The target is [Ribosomal protein bS18]-alanine N-acetyltransferase from Eubacteriales.

Target sequence: MEQEKITIRKMNIEDIPAVFEIEQSIFSIPWSEKSFKDSLESENTNFVVALCNDEIVGYIGMYVFGEEADISNVAVSLKHRRKHIAQNMLDYIFDWSQNKKIKNLTLEVRETNVPAIKLYEKNGFKEAGIRKDYYEKPKENAVIMWKQNL

Starting minibinder sequence: MSEEEKSKALRELKKVRDEIAKKLREKGLTKKEIIVNTLFYLAEKAIGKLSKKDALFALKIFVDKEARDSGVSEDELLKVYEKIKKIIEKAYA

Co-folded model of the target and the binder:
């Protein structure tokens, strides 16, 4: 359908209020706007936004440590819970990571978040371990997943 | 950074890590111990590979994420971060 235009691009300072609104809607203990701003000042982070018809509808952040990177979040506005938005952000991140010669990606996800786990498995992530009682509000295990050999 | 400066920083990081980890282990604070060990591991990997500014930002972002997700006290993790920061600043001086 030509009527939805989805764009993925690097996050900039002007995006932060909209990103923060999404963050607050999803996390009980959200990052501050200052934390997002500080992350944009580092060359070893990669924060991107997804836009649908020029509205910010999701974001993904990662930080790079040598040849490895950790994906901190994949967040999509509850209003736009379409599977392809998250997939488009992941595709951008994978291309960016390959260009930076990153070899391994890691993430954590709530054990009960089956849709997210399925999405990550589809994209080559594999379960690598469990962090017992890692998450709070509610208390829950985290599944550690790795995508290796990019 | 010279190999001597890097070596000295790595030895100091190990000493501080072992001290903190021992105290956490004695208190049975396993989740916090794992997070602290990981923070030191990231610091060890950063020295000599990243600029001072980038190393400190990466460590601070890790602290922010762990505090948000795990509920381990941000103030406690920041105290550990500040000890690591001093070692890094000296090494890059």
């Amino acid at each position: 359908m030509e009527q939805e235009k989805i764009t993925i691009r690097k996050m900039n300072i002007e995006d932060i209020p909209a990103v923060f609104e999404i963050e607050q809607s999803i996390f009980s203990i959200p990052w501050s706007e200052k934390s997002f701003k500080d992350s944009l000042e580092s060359e070893n982070t990669n924060f991107v936004v997804a836009l649908c018809n020029d509205e910010i509808v999701g974001y993904i952040g990662m930080y790079v440590f040598g040849e490895e990177a950790d994906i901190s979040n994949v967040a999509v506005s509850l209003k736009h819970r379409r599977k392809h938005i998250a997939q488009n952000m992941l595709d951008y991140i994978f291309d960016w990571s390959q260009n930076k010669k990153i070899k391994n990606l890691t993430l954590e996800v709530r054990e009960t978040n089956v849709p997210a786990i399925k999405l990550y498995e589809k994209n080559g992530f594999k379960e690598a371990g469990i962090r017992k009682d890692y998450y709070e509000k509610p208390k829950e295990n985290a599944v550690i997943m790795w995508k290796q050999n990019l | 950074m010279s190999e001597e400066e890097k070596s000295k920083a790595l030895r100091e990081l190990k000493k501080v890590r072992d001290e903190i980890a021992k105290k956490l282990r004695e208190k049975g604070l396993t989740k916090k111990e794992i997070i602290v060990n990981t923070l030191f591991y990231l610091a060890e990997k950063a020295i000599g590979k990243l600029s001072k500014k980038d190393a400190l930002f990466a460590l601070k972002i890790f602290v922010d994420k762990e505090a948000r997700d795990s509920g381990v006290s941000e103030d406690e993790l920041l105290k550990v971060y500040e000890k690591i920061k001093k070692i890094i600043e000296k090494a890059y001086a």

All structures and binding outcomes here are computational predictions, and none has been measured.

## Trial 1: F62R

In the modelled complex, F62R binds more favorably than its parent, the starting design. On binder helix 3, F62 only grazes target Y63, whereas arginine forms salt bridges with target D70 and E108. These may outweigh the nearby positive charge of target R131, though a new bridge from binder K45 to target E68 could also contribute. The variant becomes the parent.

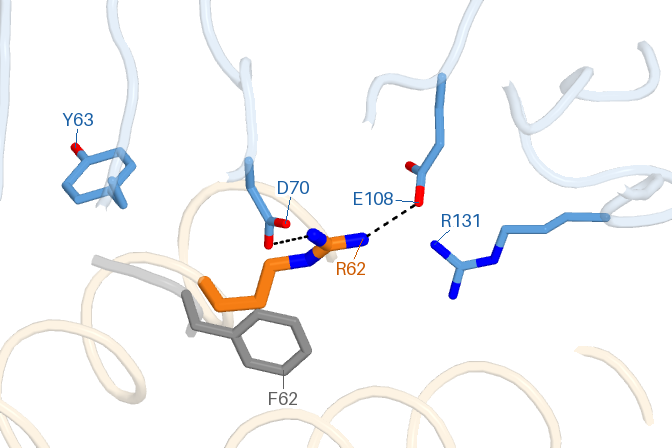
F62R near target Y63, D70, E108 and R131, with the old side chain gray, the new one orange and target residues blue. Only one of the repeated predictions is pictured each time, with dashes for its possible hydrogen bonds; some don't hold up in repeat predictions, and the text doesn't count them.

## Trial 2: R68E

So, R68E versus the parent: the variant is predicted to bind far more weakly. Binder R68 pairs with target E23 and lies against F27, I29 and W31. Glutamate is shorter and probably repels E23, but the model cannot place this variant reliably. R68 stays.

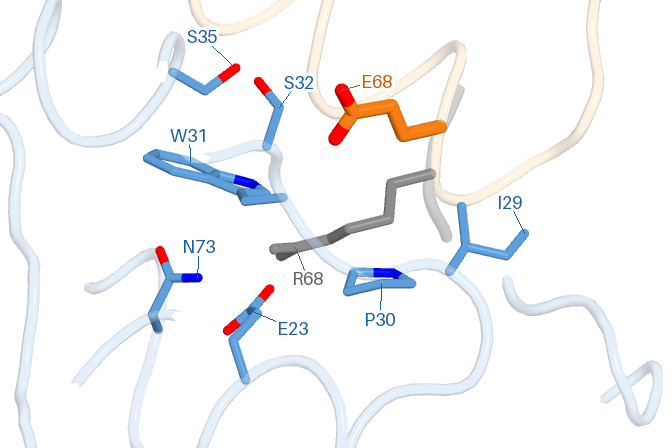
R68E beside target E23, I29, P30 and W31.

## Trial 3: F57A

If I had to sum up the prediction for F57A in a word, it'd be neutral. The ring on binder helix 3 rests against target D38, S39 and S42, while alanine makes no lasting contact. Covering that polar patch with phenylalanine apparently adds little. The parent is unchanged.

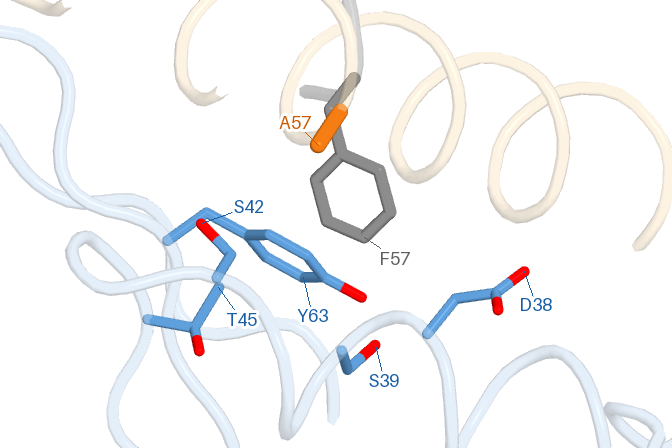
F57A beside target D38, S39 and S42.

## Trial 4: K31I

So here's the deal with K31I: it's predicted to bind worse. On binder helix 2, K31 hydrogen-bonds to the backbone of target D133, leans on Y134 and forms a salt bridge with E136. Isoleucine merely rests against D133. Losing the charged tip likely explains the drop, and K31 stays.

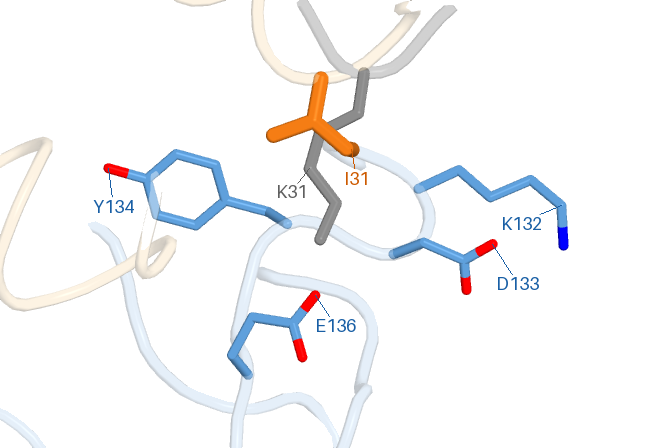
K31I near target D133, Y134 and E136.

## Trial 5: A46W + K65R + D69Y

In the computed complex, A46W + K65R + D69Y binds far less favorably than the parent and is dropped. In the parent, binder A46 touches target F65, binder K65 pairs with target E108, and binder D69 lies along target Y134 and Y135. The larger replacements may crowd the interface, but there is no trustworthy pose, and no single substitution can be blamed.

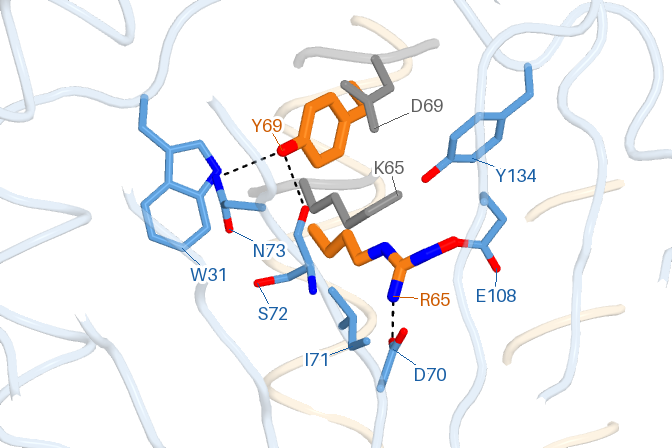
D69Y and K65R with target S72, E108 and Y134.

## Trial 6: R68G

Set R68G against the parent, and its predicted binding is weaker. Glycine gives up the bridge to target E23 and the packing against F27 and W31, leaving a faint touch on I29. It may also loosen binder helix 3. Since both removing the side chain and reversing its charge hurt, arginine itself seems useful, and it stays.

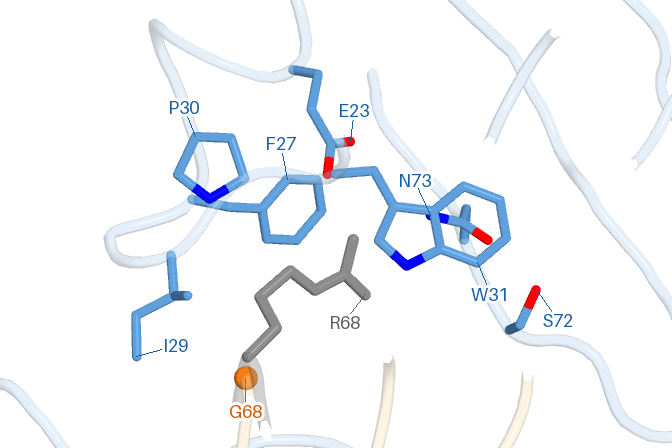
R68G beside target E23, F27, I29 and W31.

## Trial 7: L50R

In a word, the prediction for L50R is worse. Leucine in this binder loop contacts target N44 and F65. Arginine keeps N44 but trades F65 for a hydrogen bond to the backbone of target G66. The hydrophobic contact appears to be worth more, and the parent keeps L50.

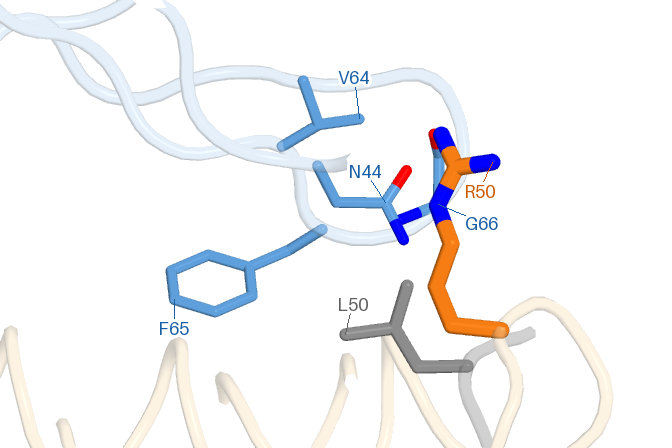
L50R near target N44, F65 and G66.

## Trial 8: K31P + K45Y + F57N

Here's the deal with K31P + K45Y + F57N: expected binding is far worse, with no dependable pose, so it is discarded. It removes the charges that pair binder K31 with target E136 and binder K45 with target E68, and proline may disturb helix 2. Earlier trials make position 31 a likelier suspect than 57, but the effects cannot be separated.

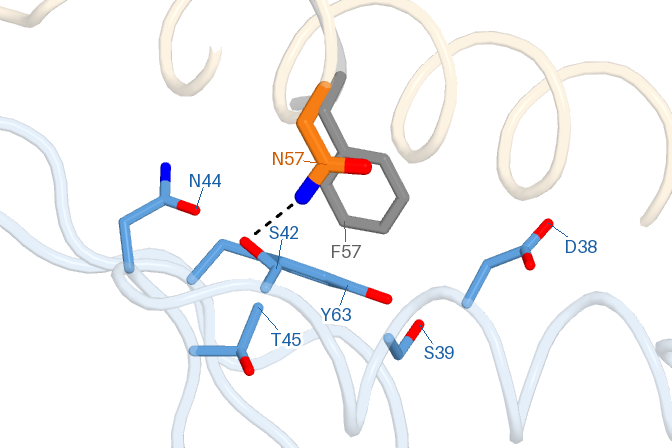
F57N beside target D38, S39 and S42.

## Trial 9: I34D

Modelled with the target, I34D binds far more favorably than the parent. Isoleucine on binder helix 2 hardly reaches target R131, while aspartate forms a salt bridge with it. Binder T38 also settles against R131, and binder K45 gains a bridge to target D70. Giving R131 another acidic partner plausibly drives the gain. D34 is carried forward.

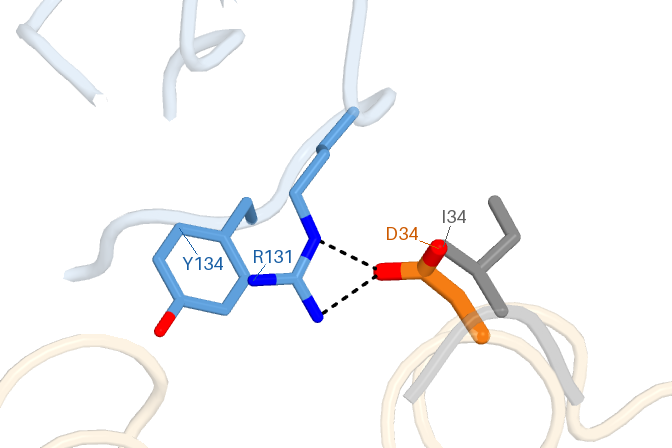
I34D near target R131 and Y134.

## Trial 10: K14Y + D34I + E66Q

So, K14Y + D34I + E66Q versus the parent: computed binding is much weaker. Binder D34 and E66 both lose their salt bridges to target R131, and Q66 lacks the old hydrogen bond to target Y134. Binder position 14 has no stable contact either way. Undoing I34D could explain much of the loss, so the cost of E66Q is unclear. The parent stands.

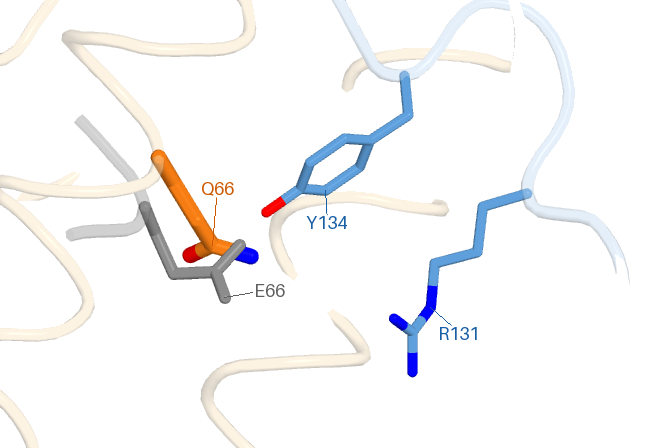
E66Q beside target R131 and Y134.

## Trial 11: I61Y

My one word for the I61Y prediction is neutral. Binder I61 sits against target W31 and Y63. Tyrosine keeps both, reaches target F47 and hydrogen-bonds to S72, but binder K45 loses its bridge to target D70. The gains and losses may cancel, and I61 stays.

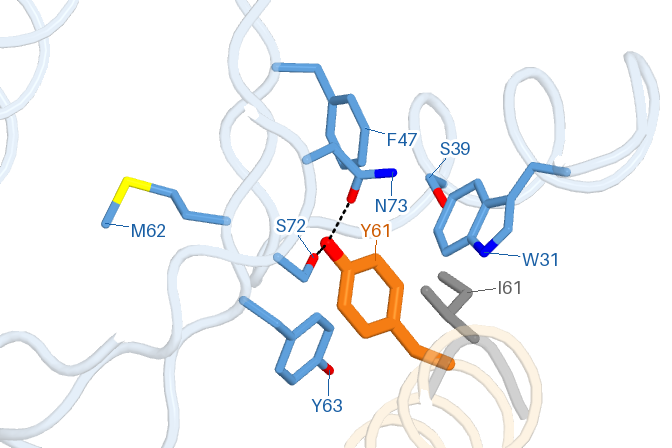
I61Y among target W31, F47, Y63 and S72.

## Trial 12: D34I + R62F + E74K

The deal with D34I + R62F + E74K is that predicted binding is far worse. The two reversions erase the bridges from binder D34 to target R131 and from binder R62 to target D70 and E108. Position 74, on binder helix 4, makes no consistent contact, so the reversions are the likelier cause. None of the three is kept.

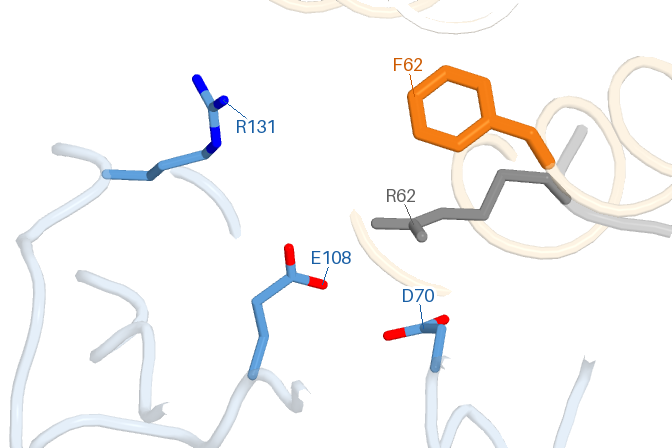
R62F near target D70, E108 and R131.

## Trial 13: T30P + A58F + D69N

In the modelled complex, T30P + A58F + D69N binds more favorably than the parent. Where binder A58 touches only target F65, phenylalanine also reaches N44, T45 and Y63. Binder N69 preserves the aspartate's contacts and adds a hydrogen bond to target Y134. Binder position 30 has no steady partner before or after. Fuller packing and the new bond could both help, but neither is tested alone. All three substitutions carry forward.

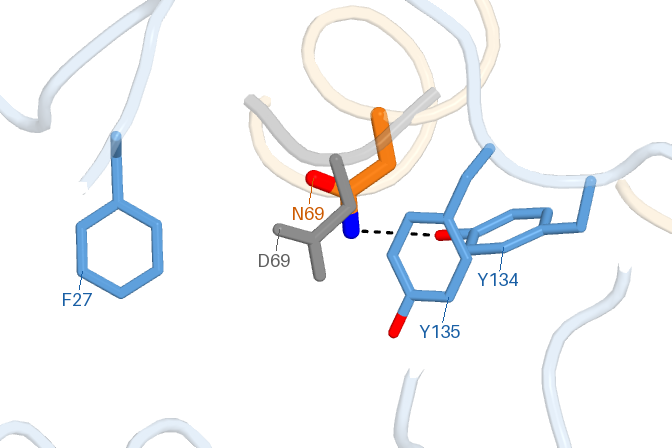
D69N beside target F27, Y134 and Y135.

## Trial 14: I61H

Compared with the parent, I61H is expected to bind more weakly. Histidine keeps target Y63 and hydrogen-bonds to D70, but leaves W31, which isoleucine and tyrosine both touch. That loss may be what matters, though binder L42 also slips off target F65. I61 remains.

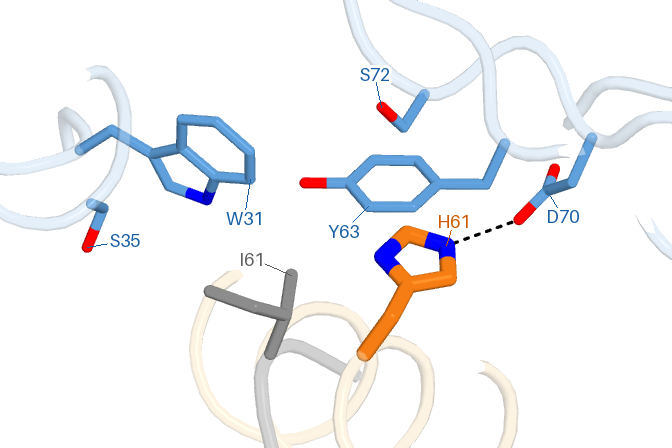
I61H among target W31, Y63 and D70.

## Trial 15: R62L

Summed up in a word, the prediction for R62L is neutral. Leucine loses the bridges to target D70 and E108, but it also removes a positive charge near target R131, and binder K65 picks up E108. This possible compensation suggests that arginine is dispensable in this parent, despite the gain in trial 1. R62 is retained.

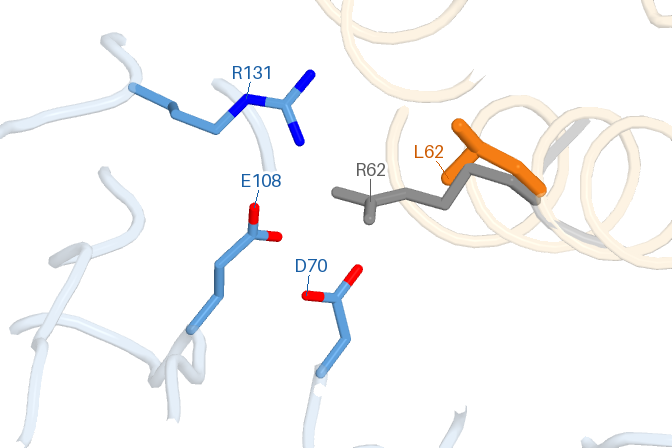
R62L near target D70, E108 and R131.

## Trial 16: L42V

So here's the deal with L42V: it's predicted to bind better. On binder helix 2, leucine and valine both rest against target F65, and no new contact appears, so the contacts don't explain the gain. V42 is kept.

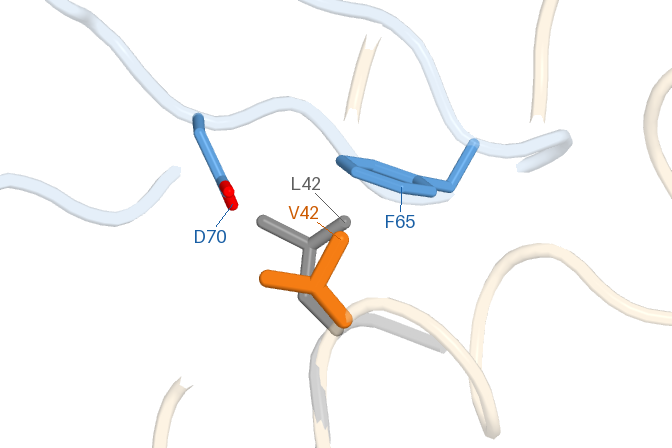
L42V beside target F65 and D70.

## What this target wants

The best design carries T30P + I34D + L42V + A58F + F62R + D69N. It is predicted to bind far better than the start, with a confidently modelled interface.

Final sequence: MSEEEKSKALRELKKVRDEIAKKLREKGLPKKEDIVNTLFYVAEKAIGKLSKKDALFFLKIRVDKEARNSGVSEDELLKVYEKIKKIIEKAYA

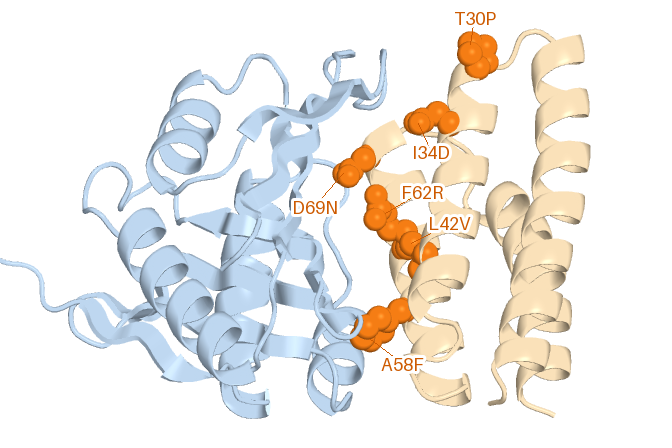
The final complex, with the target pale blue, the binder pale orange and side chains that differ from the start as orange spheres.

The predictions favor matched charges along binder helices 2 and 3. The clearest case is aspartate at 34, which joins binder E66 in pairing with target R131. They also favor lysine at 31 for target D133 and E136, and arginine at 68 against target I29 and W31. At binder position 62, arginine beats phenylalanine, but leucine does about as well as arginine in a later parent.

Around target F65, the favored binder surface is hydrophobic: V42, A46, L50 and F58. Binder position 61 suits isoleucine or tyrosine, which touch both target W31 and Y63, while binder N69 lies along target Y134 and Y135. The evidence for F58 and N69 comes only as a package with P30, and binder position 57 tolerates alanine.

The predictions argue against removing the charges at binder positions 31, 34 and 68, and against arginine at 50 or histidine at 61. In those last two cases, a new hydrogen bond seems a poor trade for packing against an aromatic ring on the target.